Antibody variants against a Turicibacter DUF5348 protein

The starting design is an antibody Fv that sits across the strands of a DUF5348 domain-containing protein from Turicibacter. All structures and binding outcomes described here come from computation, not experiment.

Target, possibly one domain of the full protein: MATHNMYVQIIFDEKTKKFNCYADLGEVLTTLNDGDVFTISQQDTTNVLGTIKYSEDCKPYGYYFVSNDGQLTIELNDGMYGFIERQREDEND

Starting design: VH: QVQLVQSGAEVKKPGASVKVSCKASGYTFSKYLMNWVRQAPGQGLEWMGWISALFDTTDYAQKVQGRVTMTADTSTSTAYMDLRSLRSDDTAVYYCARLATRTEHGVTDVWGQGTTVTVSS VL: DIVMTQTPLSLSVTPGQPASISCKSSQSLPIFPYYKPFYWYLQKPGQPPQLLIYEVSNRFSGVPDRFSGSGSGTDFTLKISRVEAEDVGIYYCMQDEKLRLTFGQGTKVEIK

Folding the sequences together gives this model.
Amino acid sequence: MATHNMYVQIIFDEKTKKFNCYADLGEVLTTLNDGDVFTISQQDTTNVLGTIKYSEDCKPYGYYFVSNDGQLTIELNDGMYGFIERQREDEND
Amino acid sequence: QVQLVQSGAEVKKPGASVKVSCKASGYTFSKYLMNWVRQAPGQGLEWMGWISALFDTTDYAQKVQGRVTMTADTSTSTAYMDLRSLRSDDTAVYYCARLATRTEHGVTDVWGQGTTVTVSS
Amino acid sequence: DIVMTQTPLSLSVTPGQPASISCKSSQSLPIFPYYKPFYWYLQKPGQPPQLLIYEVSNRFSGVPDRFSGSGSGTDFTLKISRVEAEDVGIYYCMQDEKLRLTFGQGTKVEIK
């Protein structure tokens, strides 16, 4: 089974205190966690690969993105989007 | 063959509650949000909210916040919308819908048949 | 929440003639290659709404090519190049930015 990129929008879930990832109008995928790989998409179509981090001091929700080269740091907020990498469930066959 | 089948029509008095059901078939129920949309007689469409069974989370339109509860039962693939403290302006047709979503097989958009709720004294 | 304003609210069209419906959002909608939170629905008499156009300009399965959508920012348009009897109904625009949905007030299309 190969990995693939899933295009998602992130929305903060006040109940769990995590960002939920949604593909398209309402396909529900997964949550973002500290250490997760993420490609953040900019409004001007620039895509930047990096990592999700958590710090309770970070506003508004404690999650931020750091690019692999360290040059970009973005505090996460509702309605941001990008790509997550997924492994297929039956990969070892 | 995604299909949404709703419970039957209801007649209620002001101050009562109504619970509308929406049974889903033909897809993995928890994978997609279920939206609720209502339409008063002669009026336009009004979004009420959605539920994610996967995340056990909801988001409600401001107009109904505090009076609505949306729930889901994954074992029966059924979503519910419970509207409390009914008033005459809650008279409407209530729809459940899995709104436009892209799948491997194209875009899917499916609405229930609608449930008429009449609130009258 | 984003308010969607349709014009006109009613259209009476001679069969075979074009129709155009405008939808204006109260805030600019982001339009990206993979994210376009704008849709058109048709509600025929006695039926639930049905999807016509998704992501601004894509026709849903089975929708004839006489329907076309366009727009960006705050201004969106649905055009019917040649109105037929089966096109009668109420047309709604809809946006779903941040998964909070709002519909326009509807445009009733009739044949004169």

Numbering is sequential along each chain. Antibody residues are labelled heavy or light, and unlabelled residues are the target's.

The heavy chain lies along the target from N20 to T31, with heavy L33 and heavy K31 pairing backbone to backbone with G26 and V28. Both chains gather around L25, while aromatic residues of light CDR1 cover Y7, Y81 and F83. Salt bridges join heavy K31 to E27, heavy R102 to D24 and heavy D56 to K15. Each variant is made from, and compared with, the best design so far, called the working design.

Variant 1 is heavy L33V + light L99G. Heavy L33, in CDR1, rests against G26 and V28, and light L99, in CDR3, against Y22 and L25. The variant comes out behind in the prediction and is set aside. No reliable placement emerges, so its contacts are unknown. Both changes remove hydrophobic bulk, which probably loosens the central packing, but their effects cannot be separated.

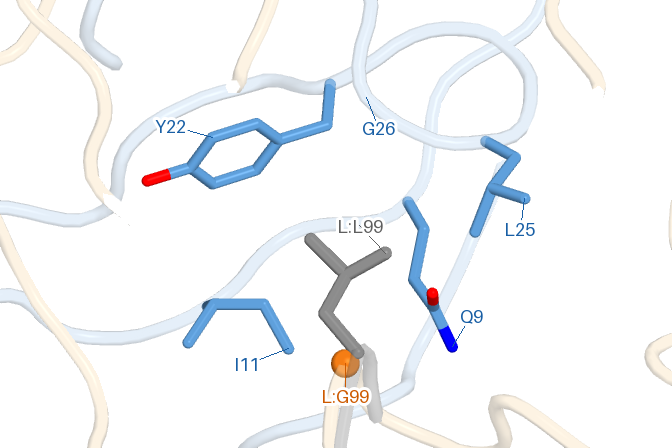
Light L99G is overlaid on the earlier design's pose, with the old side chain gray, the new residue orange and target Q9, I11, Y22, L25 and G26 blue. The close-ups each come from a single predicted structure, whose polar contacts are dashed; some don't hold up in repeat predictions, and the text doesn't count them.

Variant 2 combines heavy L33A + light F32L, changing the leucine over G26 and V28 and a CDR1 ring that lies against Y81. It is inferior by the score, and the starting design stays. The model cannot settle on a bound arrangement. A shorter heavy 33 is common to this variant and the first, which suggests that its bulk matters, although the lost ring could also contribute.

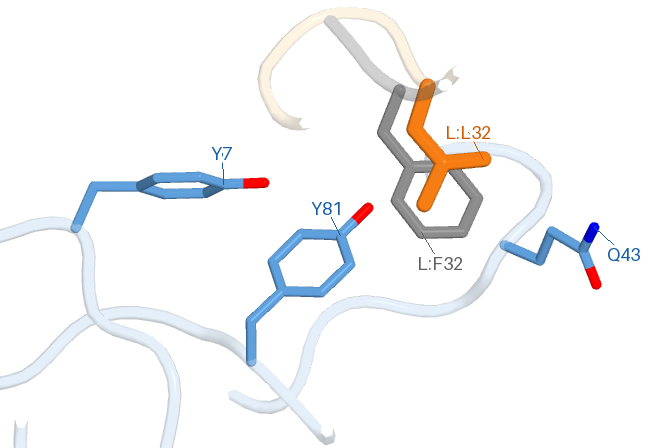
Light F32L is overlaid on the earlier design's pose beside target Y7, Q43 and Y81.

Variant 3 makes the single change light Y35R, at a CDR1 tyrosine that contacts Y7. It comes out ahead in the prediction and becomes the working design. The arginine keeps Y7 and also reaches Y81. Its long chain and flat, charged tip suit aromatic neighbours, and a positive charge is plausibly welcome on this acidic target.

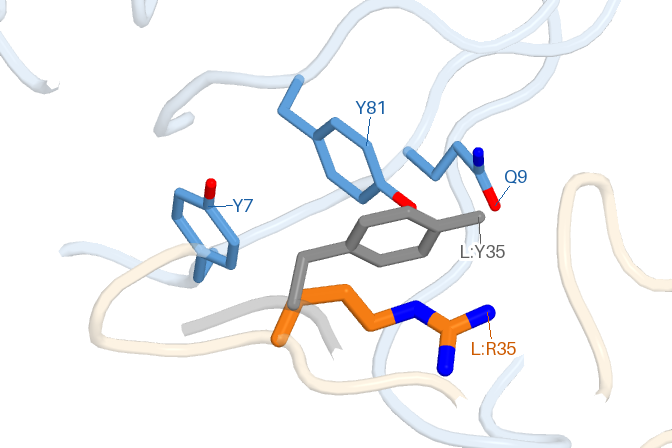
Light Y35R is shown with target Y7, Q9 and Y81.

Variant 4 is heavy K31R. This CDR1 lysine lies against E27, forms a salt bridge with it and shares a backbone hydrogen bond with V28. The prediction is about level, and the change is not kept. Arginine preserves the bridge and the backbone bond and adds a bridge to D93, but gives up the close packing with E27. Either basic side chain seems to serve.

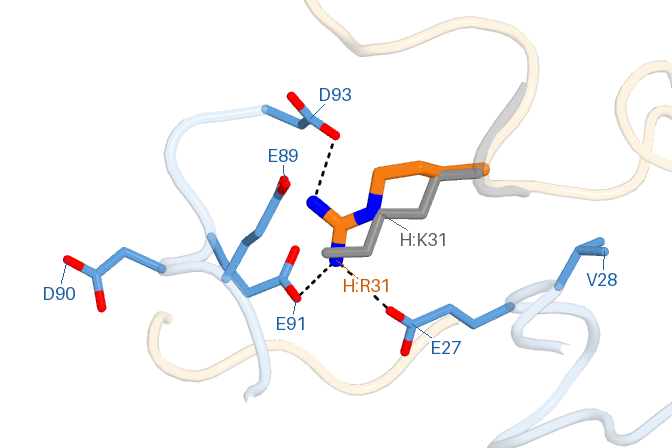
Heavy K31R is shown among target E27, V28, E89, D90, E91 and D93.

Variant 5, heavy Y32F + light F32Y, alters a ring in each CDR1. The heavy tyrosine touches G26 and E27, and the light phenylalanine touches Y81. By the score little changes, so the working design stands. Heavy F32 meets E27 and D93, and light Y32 meets Y7, Q43 and Y81, while heavy K31 loses its packing with E27. The rings may matter more than their hydroxyls, or gains and losses may cancel.

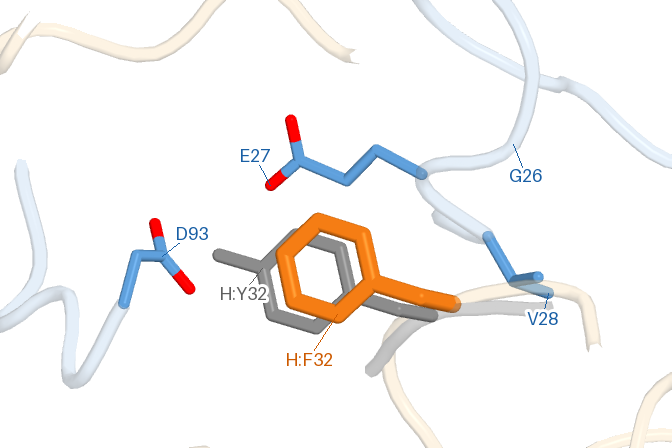
Heavy Y32F appears with target G26, E27, V28 and D93.

Variant 6 is heavy R102K + light Y34V. Heavy R102, in CDR3, holds D24 through a salt bridge and a hydrogen bond from its own backbone, and light Y34, in CDR1, covers Y7 and F83. The pair roughly ties with the working design and is not carried forward. Lysine leans on D24 without either polar link, and valine retains only Y7. The lost contacts appear dispensable here.

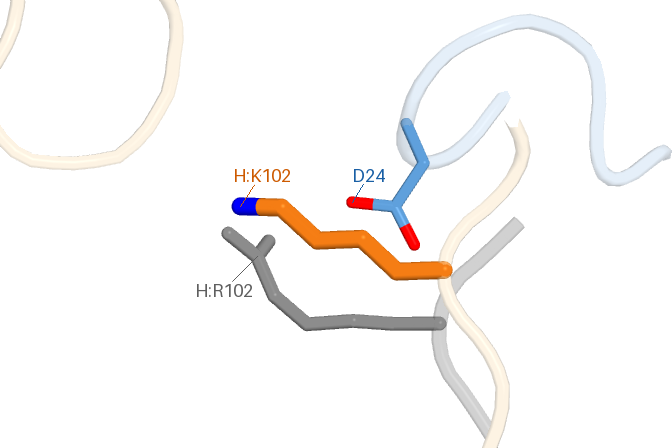
Heavy R102K is shown next to target D24.

Variant 7 introduces heavy L33G + heavy T101V. In the working design the leucine fits against Y22, G26 and V28, whereas the CDR3 threonine only grazes D24, G26 and E27. This variant falls far behind in the prediction and is dropped. It has no dependable pose. Glycine removes the side chain and frees a backbone that pairs with G26, a likely cost, though the valine is not tested alone.

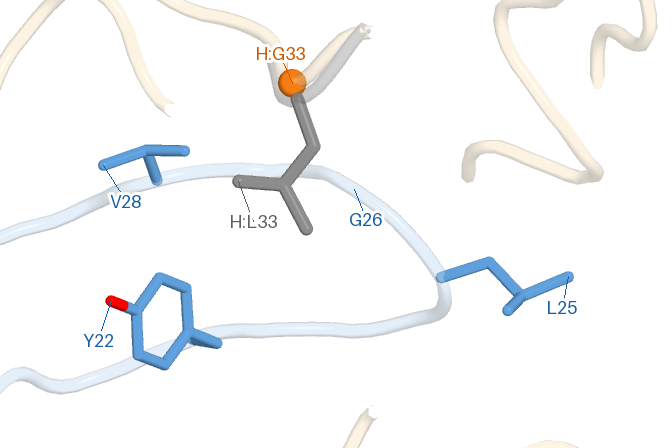
Heavy L33G is overlaid on the earlier design's pose near target Y22, L25, G26 and V28.

Variant 8 is heavy N35E + heavy F55L. The CDR1 asparagine has no consistent target contact, while the CDR2 phenylalanine spans N20, Y22, V28, T30 and T31. The score is essentially unmoved, and neither change is kept. Glutamate just brushes L25, and leucine holds N20, Y22 and V28 but lets go of the threonines. A smaller hydrophobic residue apparently covers enough of this patch.

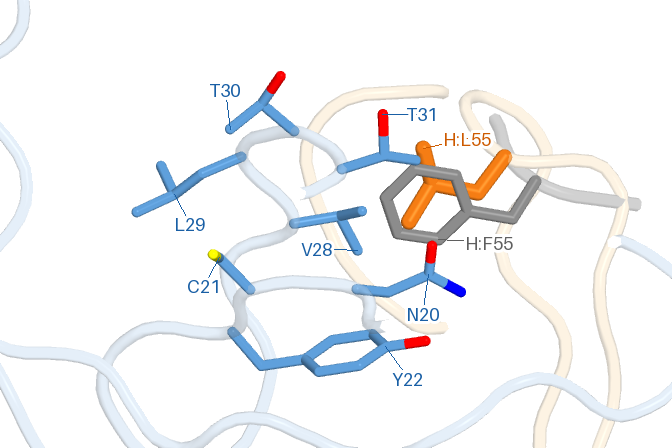
Heavy F55L is shown against target N20, Y22, V28, T30 and T31.

Variant 9 makes the change heavy R102Y, replacing the arginine that is salt-bridged and hydrogen-bonded to D24. It comes out about even in the prediction, so arginine stays. Tyrosine rests against D24 without those bonds, which suggests that contact here can suffice without a positive charge.

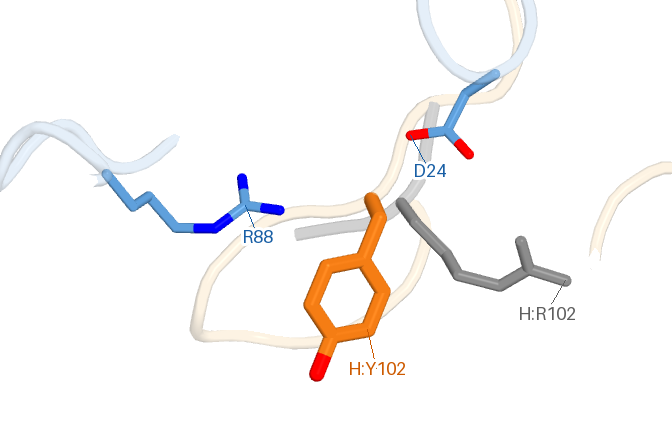
Heavy R102Y appears with target D24 and R88.

Variant 10 pairs heavy F55L + heavy T57L in CDR2. The phenylalanine covers N20, Y22, V28, T30 and T31, and the threonine lightly touches D13, N20 and Y22. By the score the pair is far inferior, and it is discarded. No trustworthy placement is found. Since heavy F55L is tolerated in variant 8, suspicion falls on heavy T57L or the combination: a larger, nonpolar side chain may fit poorly beside D13 and N20.

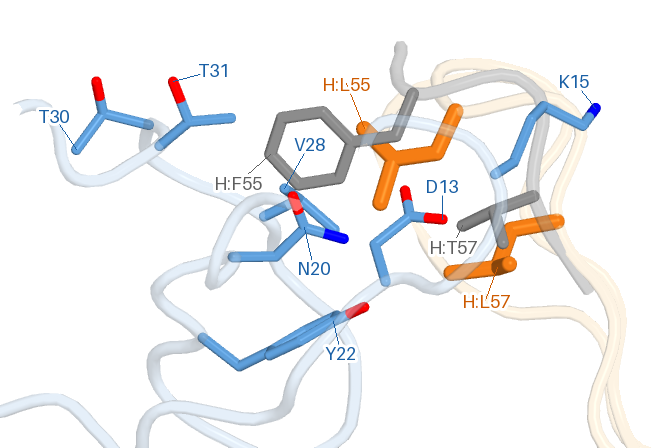
Heavy F55L + heavy T57L are shown with target D13, K15, N20, Y22, V28, T30 and T31.

Variant 11 is light Y39F, at a CDR1 tyrosine that sits against L25. The prediction hardly distinguishes it from the working design, which is retained. Phenylalanine makes the same contact, so the ring probably does the work against this nonpolar side chain.

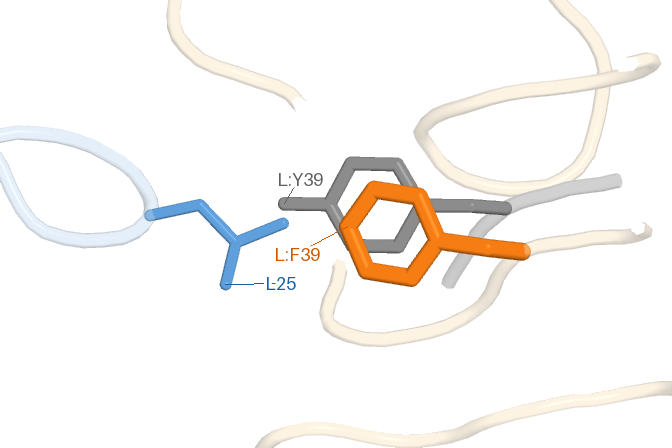
Light Y39F is shown beside target L25.

Variant 12 combines heavy S30F + heavy R102M. The CDR1 serine skims V28, and the arginine makes its polar links to D24. The variant comes out behind in the prediction and is not adopted. Phenylalanine finds no stable partner, methionine scarcely reaches D24, and heavy L99 loses its contact with L25. Lysine and tyrosine at heavy 102 both stay against D24, so a looser CDR3 may explain the difference, but either change could be responsible.

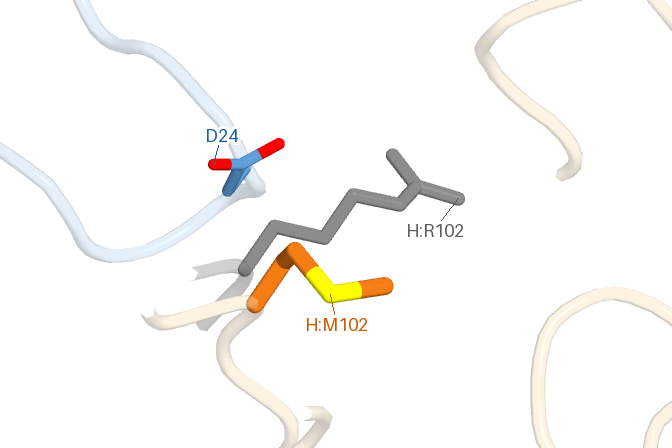
Heavy R102M is shown with target D24.

Variant 13, heavy L99Q + light E97I, alters both CDR3 loops. The leucine contacts L25, and the glutamate hydrogen-bonds to Q9 and Y81. It is inferior by a wide margin in the score, leaving the working design in place. Its bound position is too uncertain to give contacts. A polar glutamine beside L25 is a plausible cause, and isoleucine may also be ill suited to a site next to Q9.

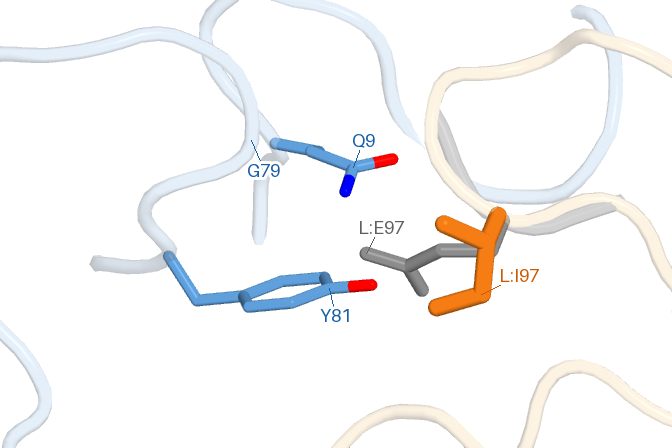
Light E97I is overlaid on the earlier design's pose near target Q9, G79 and Y81.

Variant 14 is heavy M34I + light E97K. The CDR1 methionine makes no regular contact with the target, and the glutamate bonds to Q9 and Y81. The pair comes out far ahead in the prediction, and both changes enter the working design. Isoleucine likewise has no steady contact and lysine only grazes Q9, so their own contacts do not explain the gain. Elsewhere, heavy T101 settles against D24 and E27 and light R35 bonds to the D24 backbone, while heavy K31 leaves E27. Reversing a negative charge may suit the acidic target, and isoleucine may adjust the loop from within, but neither is isolated.

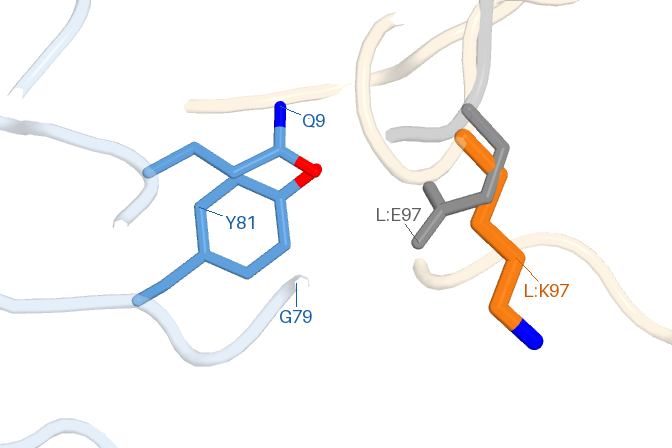
Light E97K appears with target Q9, G79 and Y81.

Variant 15 introduces heavy F55Y + heavy L99P. The phenylalanine lies over N20, Y22, V28, T30 and T31, and the leucine against L25. The score places it far behind, and it is not kept. The model offers no convincing pose. Proline could distort CDR3 and weaken the packing around L25, consistent with variant 13, although the added hydroxyl may carry its own cost.

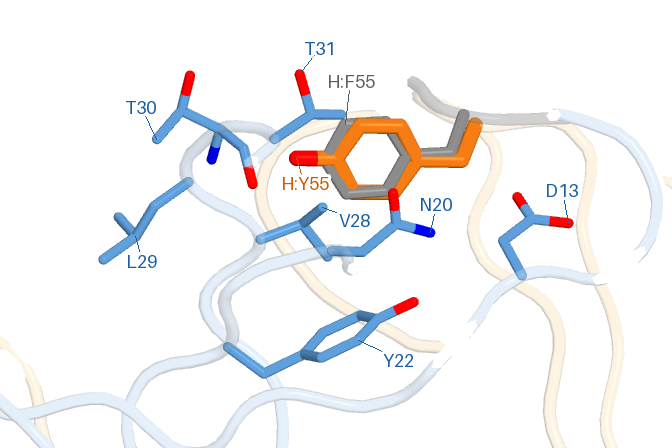
Heavy F55Y is shown among target D13, N20, Y22, V28, T30 and T31.

The best design overall is variant 14, which carries heavy M34I + light Y35R + light E97K. It is far superior to the start by the score, and its interface is modelled with confidence.

Final design: VH: QVQLVQSGAEVKKPGASVKVSCKASGYTFSKYLINWVRQAPGQGLEWMGWISALFDTTDYAQKVQGRVTMTADTSTSTAYMDLRSLRSDDTAVYYCARLATRTEHGVTDVWGQGTTVTVSS VL: DIVMTQTPLSLSVTPGQPASISCKSSQSLPIFPYRKPFYWYLQKPGQPPQLLIYEVSNRFSGVPDRFSGSGSGTDFTLKISRVEAEDVGIYYCMQDKKLRLTFGQGTKVEIK

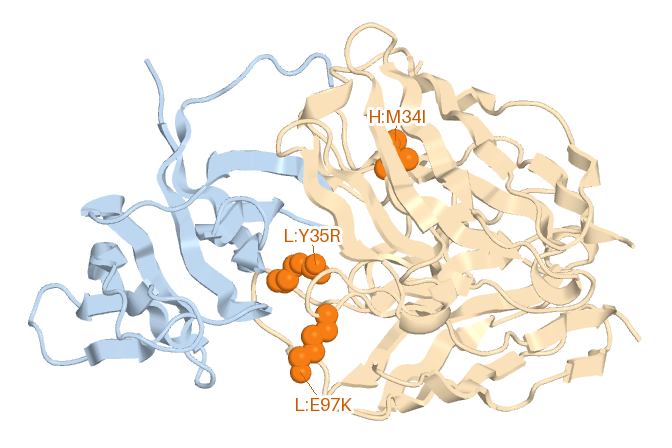
The whole final complex shows the target in pale blue and the antibody in pale orange, with heavy M34I, light Y35R and light E97K as orange spheres.

The predictions favor a binder with a well-filled hydrophobic centre over Y22, L25, G26 and V28. Leucines at heavy 33, heavy 99 and light 99 supply it, supported by a ring at light 39, a hydrophobic residue at heavy 55 and backbone pairing with L25, G26 and V28. Around it, they favor arginine at light 35, against Y7, Y81 and D24, and lysine at light 97 together with isoleucine at heavy 34. Heavy 31 accepts lysine or arginine, and heavy 102 accepts arginine, lysine or tyrosine against D24. The changes to avoid, all inferred from paired variants, are shrinking heavy 33 or light 99, putting glutamine or proline at heavy 99, and adding nonpolar bulk at heavy 57, where threonine bonds to D13 in the final model.